Substitutions in a nanobody designed against NrdH-redoxin

The target is NrdH-redoxin, a small redox protein related to the glutaredoxins. The site comprises a β-strand, its flanking loops and neighbouring helices, and mixes hydrophobic and acidic side chains. All structures and binding outcomes described here are computational predictions, and none comes from an assay.

Target sequence: MSVTIYTTPTCQYCKMAKQYFQENNIDYTEYDVSENEEKRSEMVEKSGQMGVPVIDVEGQLIVGFDKSVVAEALESSEQTGEAEKQAEEQSASGESKAA

Starting nanobody sequence: QVQLVESGGGLVQAGGSLRLSCAASGLTSSDYSTAWFRRAPGKEREFVAAISLRGGRTWYADSVKGRFTISRDHAKNTVSLQMNSLRPEDTAVYYCAANPIIDVYNPYREELYKYWGQGTRVTVSA

Folding the sequences together gives this model.
């Protein structure tokens, strides 16, 4: 599972989001957009705005931090990833052809 | 290709109720937030309500709060807008929209919604 967060050093909601990830043992990649112009441009292109945090959970973009919204995205990503892996394994066995 | 189709519009007397539905097809995941917007004759389109992916979070315009309820049926991949205590000023074409980006601070921003339905007309007579 891939979680990315775009932050700045003074962003309080960014700190809250990272604390949530850490408390729930969620691995994440952080980009400090105050010092990384390429990632700042990437964030703006993906989200359509310049504010932080921007959180990307397996392609689901969330502008801002809301615990229930982030939790929903994490749960959906886990379920989709597991289903795709199981379907791929069954396709290799040929059983998925039976519709 | 994502398609959104609204249904449930019609003519109703003031004080009455209607339930709008938005059915999605072509979505590759359930990771889209959904919102309702409306456009009254001669007015700009305005935000009505939004709901997060699994319904854990909802938002409402002040003008409809307490009267309208947005809900999600995950099994049917539909979003509904229950409209109670309707008033003539609720007369509008109602559009559902889907947003691959969830903006928890500003869910009312039209420009964030990538997919739009064709609209369903609601007329509330005095």
């Amino acid at each position: 599972m891939s979680v990315t967060i775009y932050t700045t050093p003074t962003c309080q909601y960014c700190k809250m989001a990272k604390q949530y990830f850490q408390e729930n043992n969620i691995d994440y990649t952080e980009y400090d957009v105050s010092e990384n112009e390429e990632k700042r441009s990437e964030m703006v292109e993906k989200s359509g705005q310049m504010g932080v945090p921007v959180i990307d959970v397996e392609g689901q973009l969330i502008v801002g931090f809301d615990k229930s919204v982030v939790a929903e995205a994490l749960e959906s990503s886990e379920q989709t990833g597991e289903a795709e892996k199981q379907a791929e394994e069954q396709s290799a066995s040929g059983e998925s052809k039976a519709a | 290709q994502v398609q959104l189709v609204e249904s449930g519009g019609g003519l109703v007397q003031a004080g009455g109720s209607l339930r709008l539905s938005c059915a999605a097809s072509g979505l590759t995941s359930s990771d889209y937030s959904t919102a309702w917007f409306r456009r009254a004759p001669g007015k700009e389109r305005e935000f009505v309500a939004a709901i997060s992916l699994r319904g854990g979070r909802t938002w409402y315009a002040d003008s409809v709060k307490g009267r309208f309820t947005i809900s999600r049926d995950h099994a049917k991949n539909t979003v509904s807008l229950q409209m109670n205590s309707l008033r003539p000023e609720d007369t509008a074409v109602y559009y559902c929209a889907a947003n691959p980006i969830i903006d928890v601070y500003n869910p009312y921003r039209e420009e964030l919604y990538k997919y739009w339905g064709q609209g369903t007309r609601v007329t509330v007579s005095a």

Residues are numbered sequentially along each chain, without an antibody numbering scheme. In the starting model, the nanobody's CDR2 loop gathers around Glu72 on a target helix, while its CDR3 loop pairs backbone to backbone with Leu61 and Val63 of the target strand. Each round modifies the best design so far, called the baseline, and is compared with it.

Round 1 makes Gly55→Lys in CDR2, which in this model appears to leave the nanobody far worse at binding the target. The glycine only grazes target Glu72, and the lysine variant cannot be placed reliably on the target. The loop may need glycine's small size or backbone freedom here, although the contacts do not establish this.

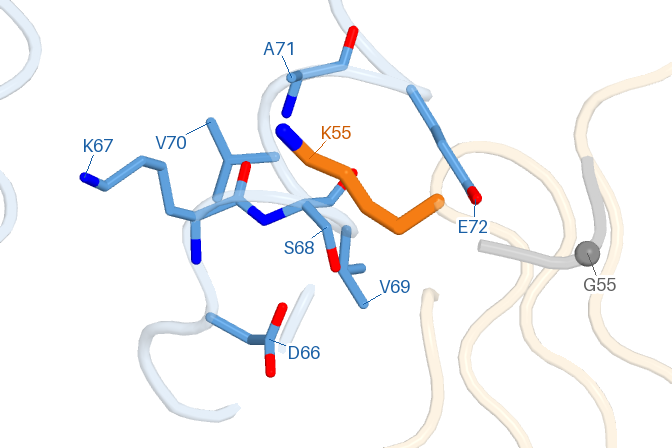
Gly55→Lys overlaid on the baseline pose near target Ser68, Val69 and Glu72, with the old residue in gray, the new in orange and target residues in blue. Here and below, any dashes link polar atoms that lie close in one sampled model; the text goes by what most predictions agree on, which may be fewer bonds.

In round 2, the CDR2 mutant Arg54→Ser is expected to bind much less avidly than the baseline. Arg54 lies against target Glu72, hydrogen-bonds to it through the backbone and also bonds to target Gln79. With serine, no dependable binding arrangement emerges, suggesting that the long side chain helps secure CDR2 in this design.

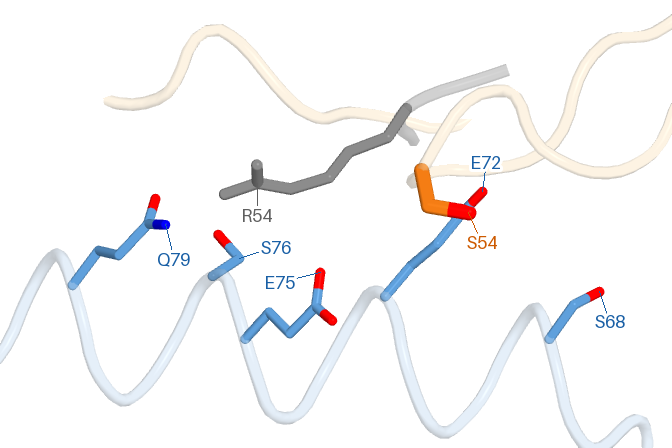
Arg54→Ser overlaid on the baseline pose beside target Glu72, Glu75, Ser76 and Gln79.

Once Ser52→Ala is made in round 3, the predicted interaction is severely undermined. Ser52 of CDR2 hydrogen-bonds to target Glu72, whereas alanine has no hydroxyl to offer a carboxylate, and the variant's position becomes uncertain. So large an effect from so small a change suggests that this bond anchors the loop.

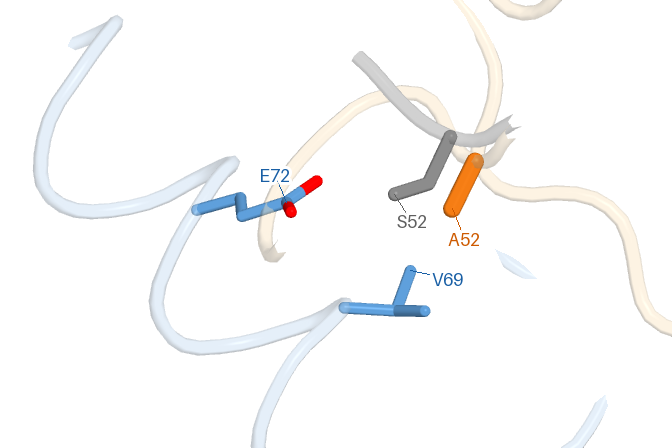
Ser52→Ala overlaid on the baseline pose beside target Val69 and Glu72.

Round 4 combines Arg54→Ser + Asp103→Asn, and the modelled nanobody appears worse at binding. The substitutions remove the arginine that meets target Glu72 and Gln79 and neutralize a CDR3 residue resting on target Val63. The complex is again poorly defined, so the asparagine's own role is unclear. The starting design remains the baseline.

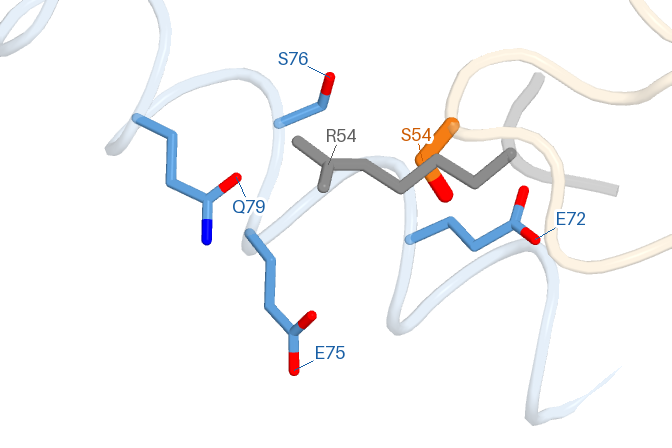
The Arg54→Ser substitution of round 4, with target Glu72, Glu75, Ser76 and Gln79.

The Pro100→Arg mutant of round 5 is predicted to bind more avidly and becomes the baseline. Either residue at this CDR3 position makes a backbone hydrogen bond to target Gln60, and nanobody Leu53 now also rests against that glutamine. A positive charge may suit the acidic surroundings, or the loop may settle better without proline's ring, but no new salt bridge is seen.

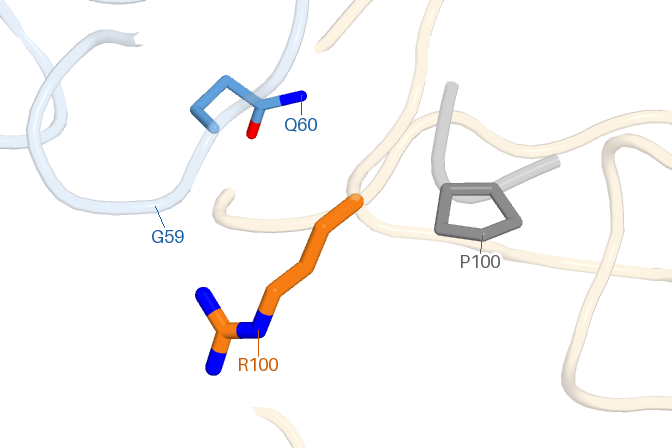
Pro100→Arg beside target Gly59 and Gln60.

With Asn106→Arg in round 6, the computed interaction is strengthened, and the substitution is kept. The CDR3 asparagine has no persistent partner on the target, whereas arginine hydrogen-bonds to Gln49 in a target loop. Its greater length probably brings a donor within reach of that residue.

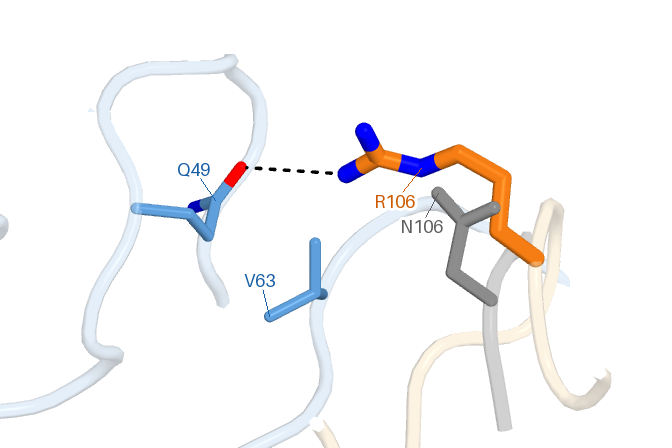
Asn106→Arg beside target Gln49 and Val63.

In round 7, Arg100→Asp appears in the model to make the nanobody a poorer binder. The backbone hydrogen bond to target Gln60 disappears, and aspartate only skims target Gln60 and Leu61. A short, negative side chain plausibly fits poorly near target Glu58, and the result suggests that removing proline is not sufficient in itself. Arg100 stays.

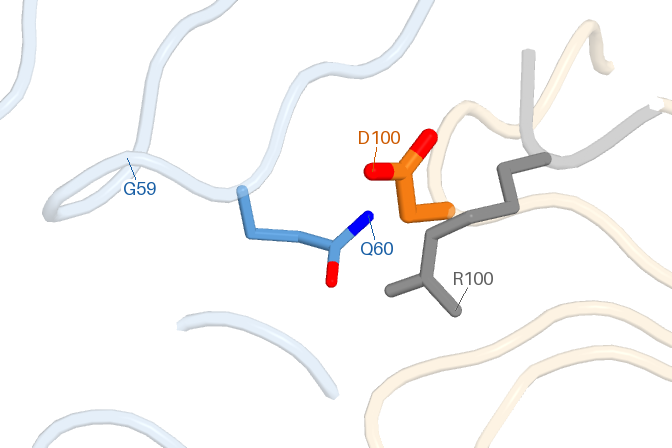
Arg100→Asp beside target Gly59 and Gln60.

The Ser52→Asn mutant of round 8 is expected to bind less avidly than the baseline. Asparagine still hydrogen-bonds to target Glu72, but the nanobody shifts. Its Leu53 and Arg54 lose their backbone bonds to that glutamate, and Arg54 loses the salt bridge it makes to target Glu75 in the baseline. The position thus seems to need a donor small enough to let the loop backbone approach, and serine is retained.

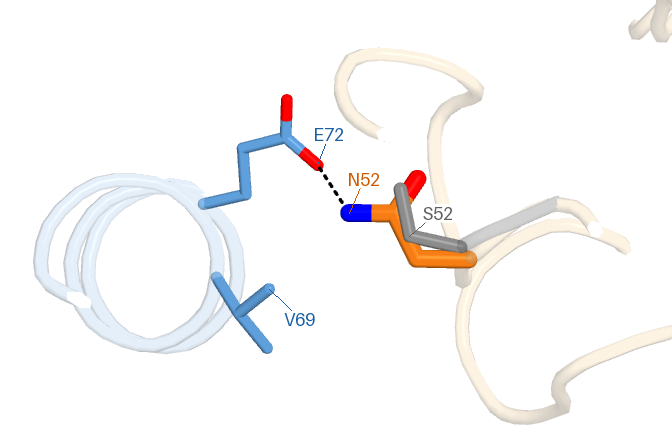
Ser52→Asn near target Val69 and Glu72, with the baseline nanobody overlaid on the new pose.

Once Val104→Lys is made in round 9, the modelled interaction is greatly weakened. Val104 of CDR3 pairs its backbone with target Val63 and nestles against target Gly64, Phe65, Asp66 and Val69. The lysine variant has no reliable placement, probably because a long, charged side chain is hard to bury where a compact, strand-favoring one fits. Valine stays.

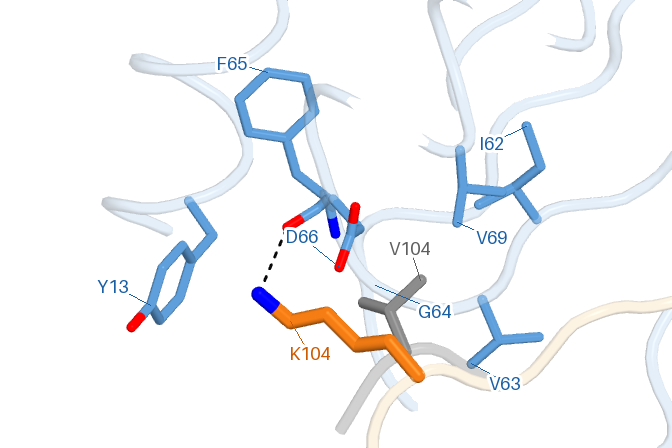
Val104→Lys among target Val63, Gly64, Phe65, Asp66 and Val69.

Round 10 introduces Gly55→Leu, which in this model leaves the nanobody worse at binding. Like the glycine in the current baseline, leucine makes a backbone hydrogen bond to target Glu72, but nanobody Ser52 and Leu53 lose their bonds to that residue. Leu53 also trades packing against target Gln60 for Val69 and Glu72. Together with round 1, this suggests that bulk at position 55 distorts the loop, and glycine is kept.

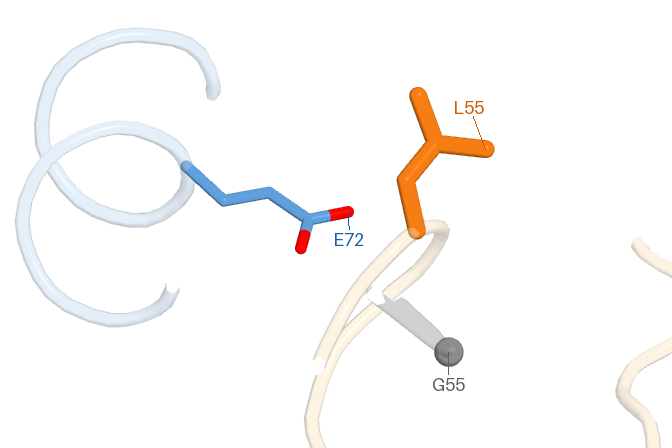
Gly55→Leu beside target Glu72.

In round 11, the Leu53→Tyr + Arg54→Lys mutant is predicted to bind more avidly and becomes the baseline. Tyrosine keeps leucine's contacts and extends the packing to target Ile62, Val69, Glu72 and Ala73, spanning strand and helix. Lysine maintains the contacts with target Glu72 and gives up the Glu75 salt bridge, instead lying along target Glu75 and Ser76 and hydrogen-bonding to the serine.

Elsewhere, nanobody Arg100 and Arg109 bond to the target backbone at Glu58 and Gly48, respectively. Arg109 also meets target Gln49, while nanobody Ile101 parts from target Ser47. The ring's broader coverage is a plausible source of the gain, but neither substitution is tested alone.

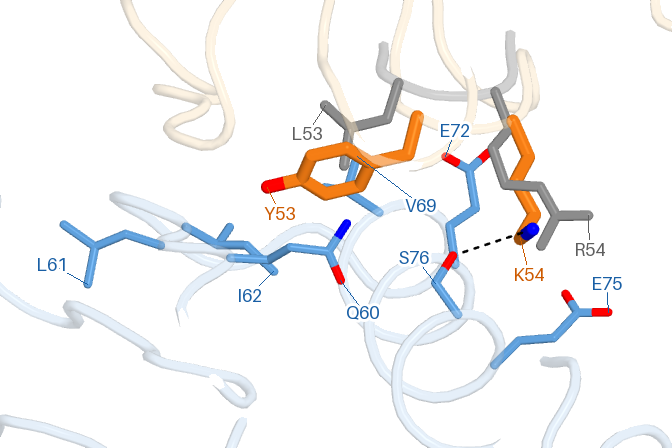
Leu53→Tyr + Arg54→Lys with target Gln60, Ile62, Val69, Glu72, Glu75 and Ser76.

After Lys54→Ser in round 12, the predicted interaction is roughly preserved, and the baseline keeps its lysine. Serine retains the backbone bond and packing with target Glu72 but loses the contacts with target Glu75 and Ser76. In CDR1, Ser30 and Asp31 gain hydrogen bonds to target Gln60 and Ser76, respectively. The contrast with round 2 suggests that a long side chain at position 54 matters less once the interface has other support.

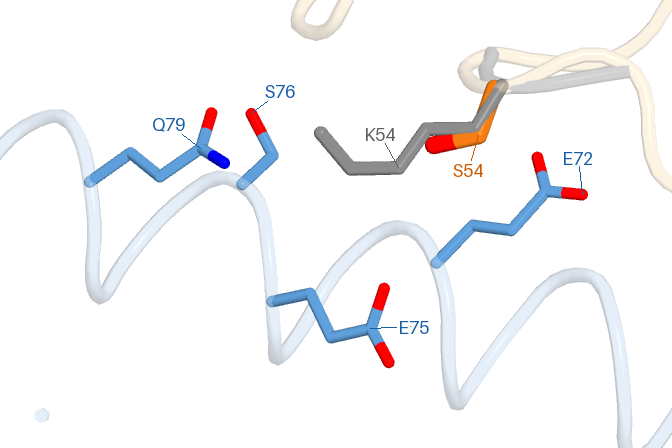
Lys54→Ser beside target Glu72, Glu75, Ser76 and Gln79.

Round 13 makes Tyr53→Phe, which appears to improve modelled binding and is carried forward. The ring still covers target Ile62, Val69, Glu72 and Ala73 but no longer rests on Gln60, and nanobody Ile102 loses its contact with target Val69. These losses do not explain the improvement. One possibility is that a largely nonpolar patch accepts the ring more readily without its hydroxyl.

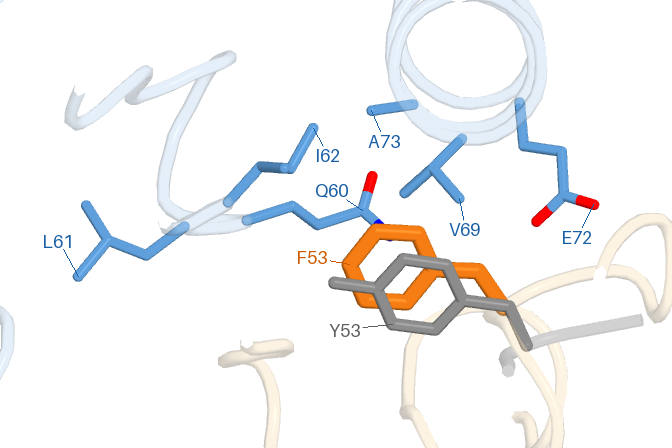
Tyr53→Phe among target Gln60, Ile62, Val69, Glu72 and Ala73.

The Ile102→Val + Asp103→Glu mutant of round 14 is expected to bind far less avidly and is set aside. Val102 preserves the backbone pairing with the target strand but touches target Val69 in place of Ile62. Glu103 stays against target Val63, now joined by nanobody Val104. Farther away, nanobody Asp31 and Lys54 lose hydrogen bonds to target Gln60 and Ser76, respectively, and Phe53 loses its packing against target Glu72. Even conservative changes in CDR3 thus seem able to unsettle the other loops, although neither substitution can be blamed individually.

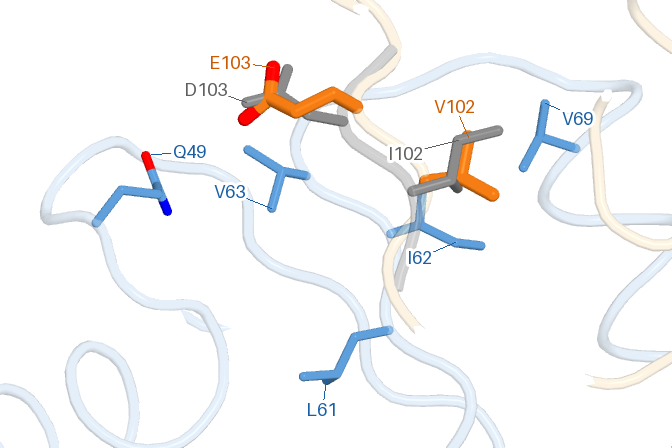
Ile102→Val + Asp103→Glu with target Gln49, Leu61, Ile62, Val63 and Val69.

Once Ser30→Tyr + Asp103→Met is made in round 15, the computed interaction is sharply undermined, so the baseline stands. Either residue at CDR1 position 30 merely brushes target Gln60 and Ser76. Methionine keeps the contact with target Val63 and adds Gln49, but nanobody Asp31 loses its bond to target Gln60, and Phe53 no longer presses against target Glu72 and Ala73. The added contact apparently fails to offset these losses, and the two substitutions' effects cannot be separated.

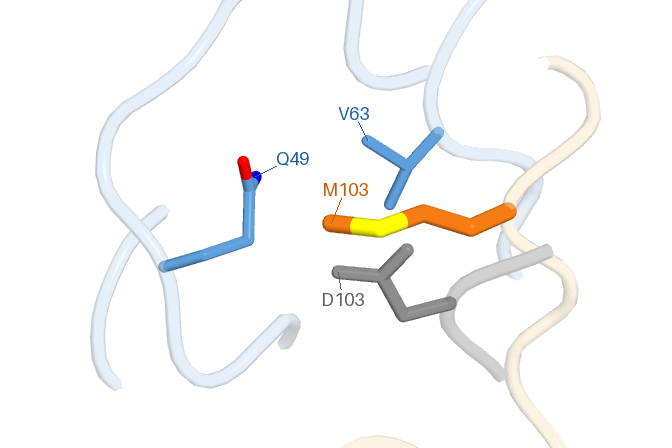
The Asp103→Met substitution of round 15, with target Gln49 and Val63.

Round 16 pairs Ser52→Ala + Phe53→Met, which in this model leaves the nanobody worse at binding, and neither is kept. Alanine touches target Val69 but forfeits the hydrogen bond to Glu72, while methionine makes only glancing contacts in place of the ring's broad packing. Nanobody Lys54 loses its bonds to target Glu72 and Ser76, and Asp31 its bond to target Gln60, although Val104 gains contact with target Phe65. Round 3 implicates the missing hydroxyl, and loss of the ring may add to the cost.

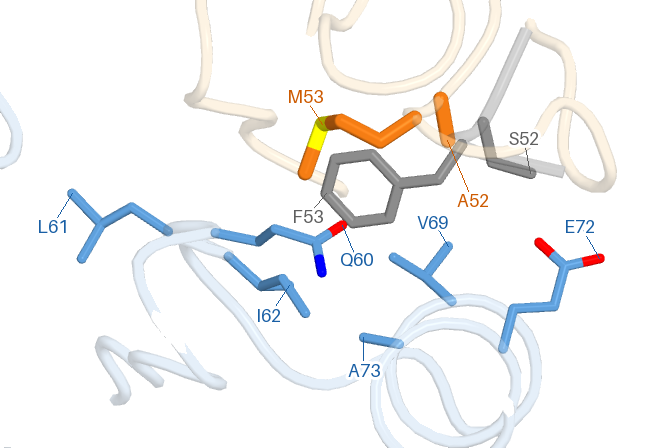
Ser52→Ala + Phe53→Met with target Gln60, Ile62, Val69, Glu72 and Ala73.

The best design overall is that of round 13, which is predicted to bind far better than the starting nanobody. It differs from the start by Leu53→Phe + Arg54→Lys + Pro100→Arg + Asn106→Arg.

Final nanobody sequence: QVQLVESGGGLVQAGGSLRLSCAASGLTSSDYSTAWFRRAPGKEREFVAAISFKGGRTWYADSVKGRFTISRDHAKNTVSLQMNSLRPEDTAVYYCAANRIIDVYRPYREELYKYWGQGTRVTVSA

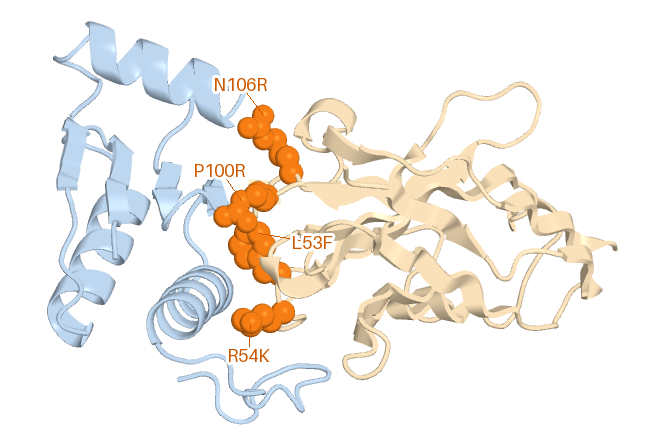
The final complex, with the target in pale blue, the nanobody in pale orange and the side chains that differ from the start as orange spheres.

Against this target, the predictions favor a binder that surrounds Glu72 of the helix with hydrogen bonds while pairing with the adjacent strand. In CDR2, they favor serine's small hydroxyl at position 52, glycine at 55 and a nonpolar aromatic ring at 53 to cover target Ile62, Val69 and Ala73. Position 54 depends on context, tolerating serine in an improved design but not in the starting one.

In CDR3, the favored arrangement keeps Ile102, Asp103 and the compact, hydrophobic Val104 along the target strand, though positions 102 and 103 are varied only in combinations. Arginine is preferred on either side, at 100 near the backbone of target Glu58 and Gly59 and at 106 within reach of target Gln49. The predictions argue against aspartate at 100, lysine at 104, bulk at 55, and either removing or enlarging the donor at 52. They also caution against accepting a new contact at the expense of the bonds and packing around target Glu72.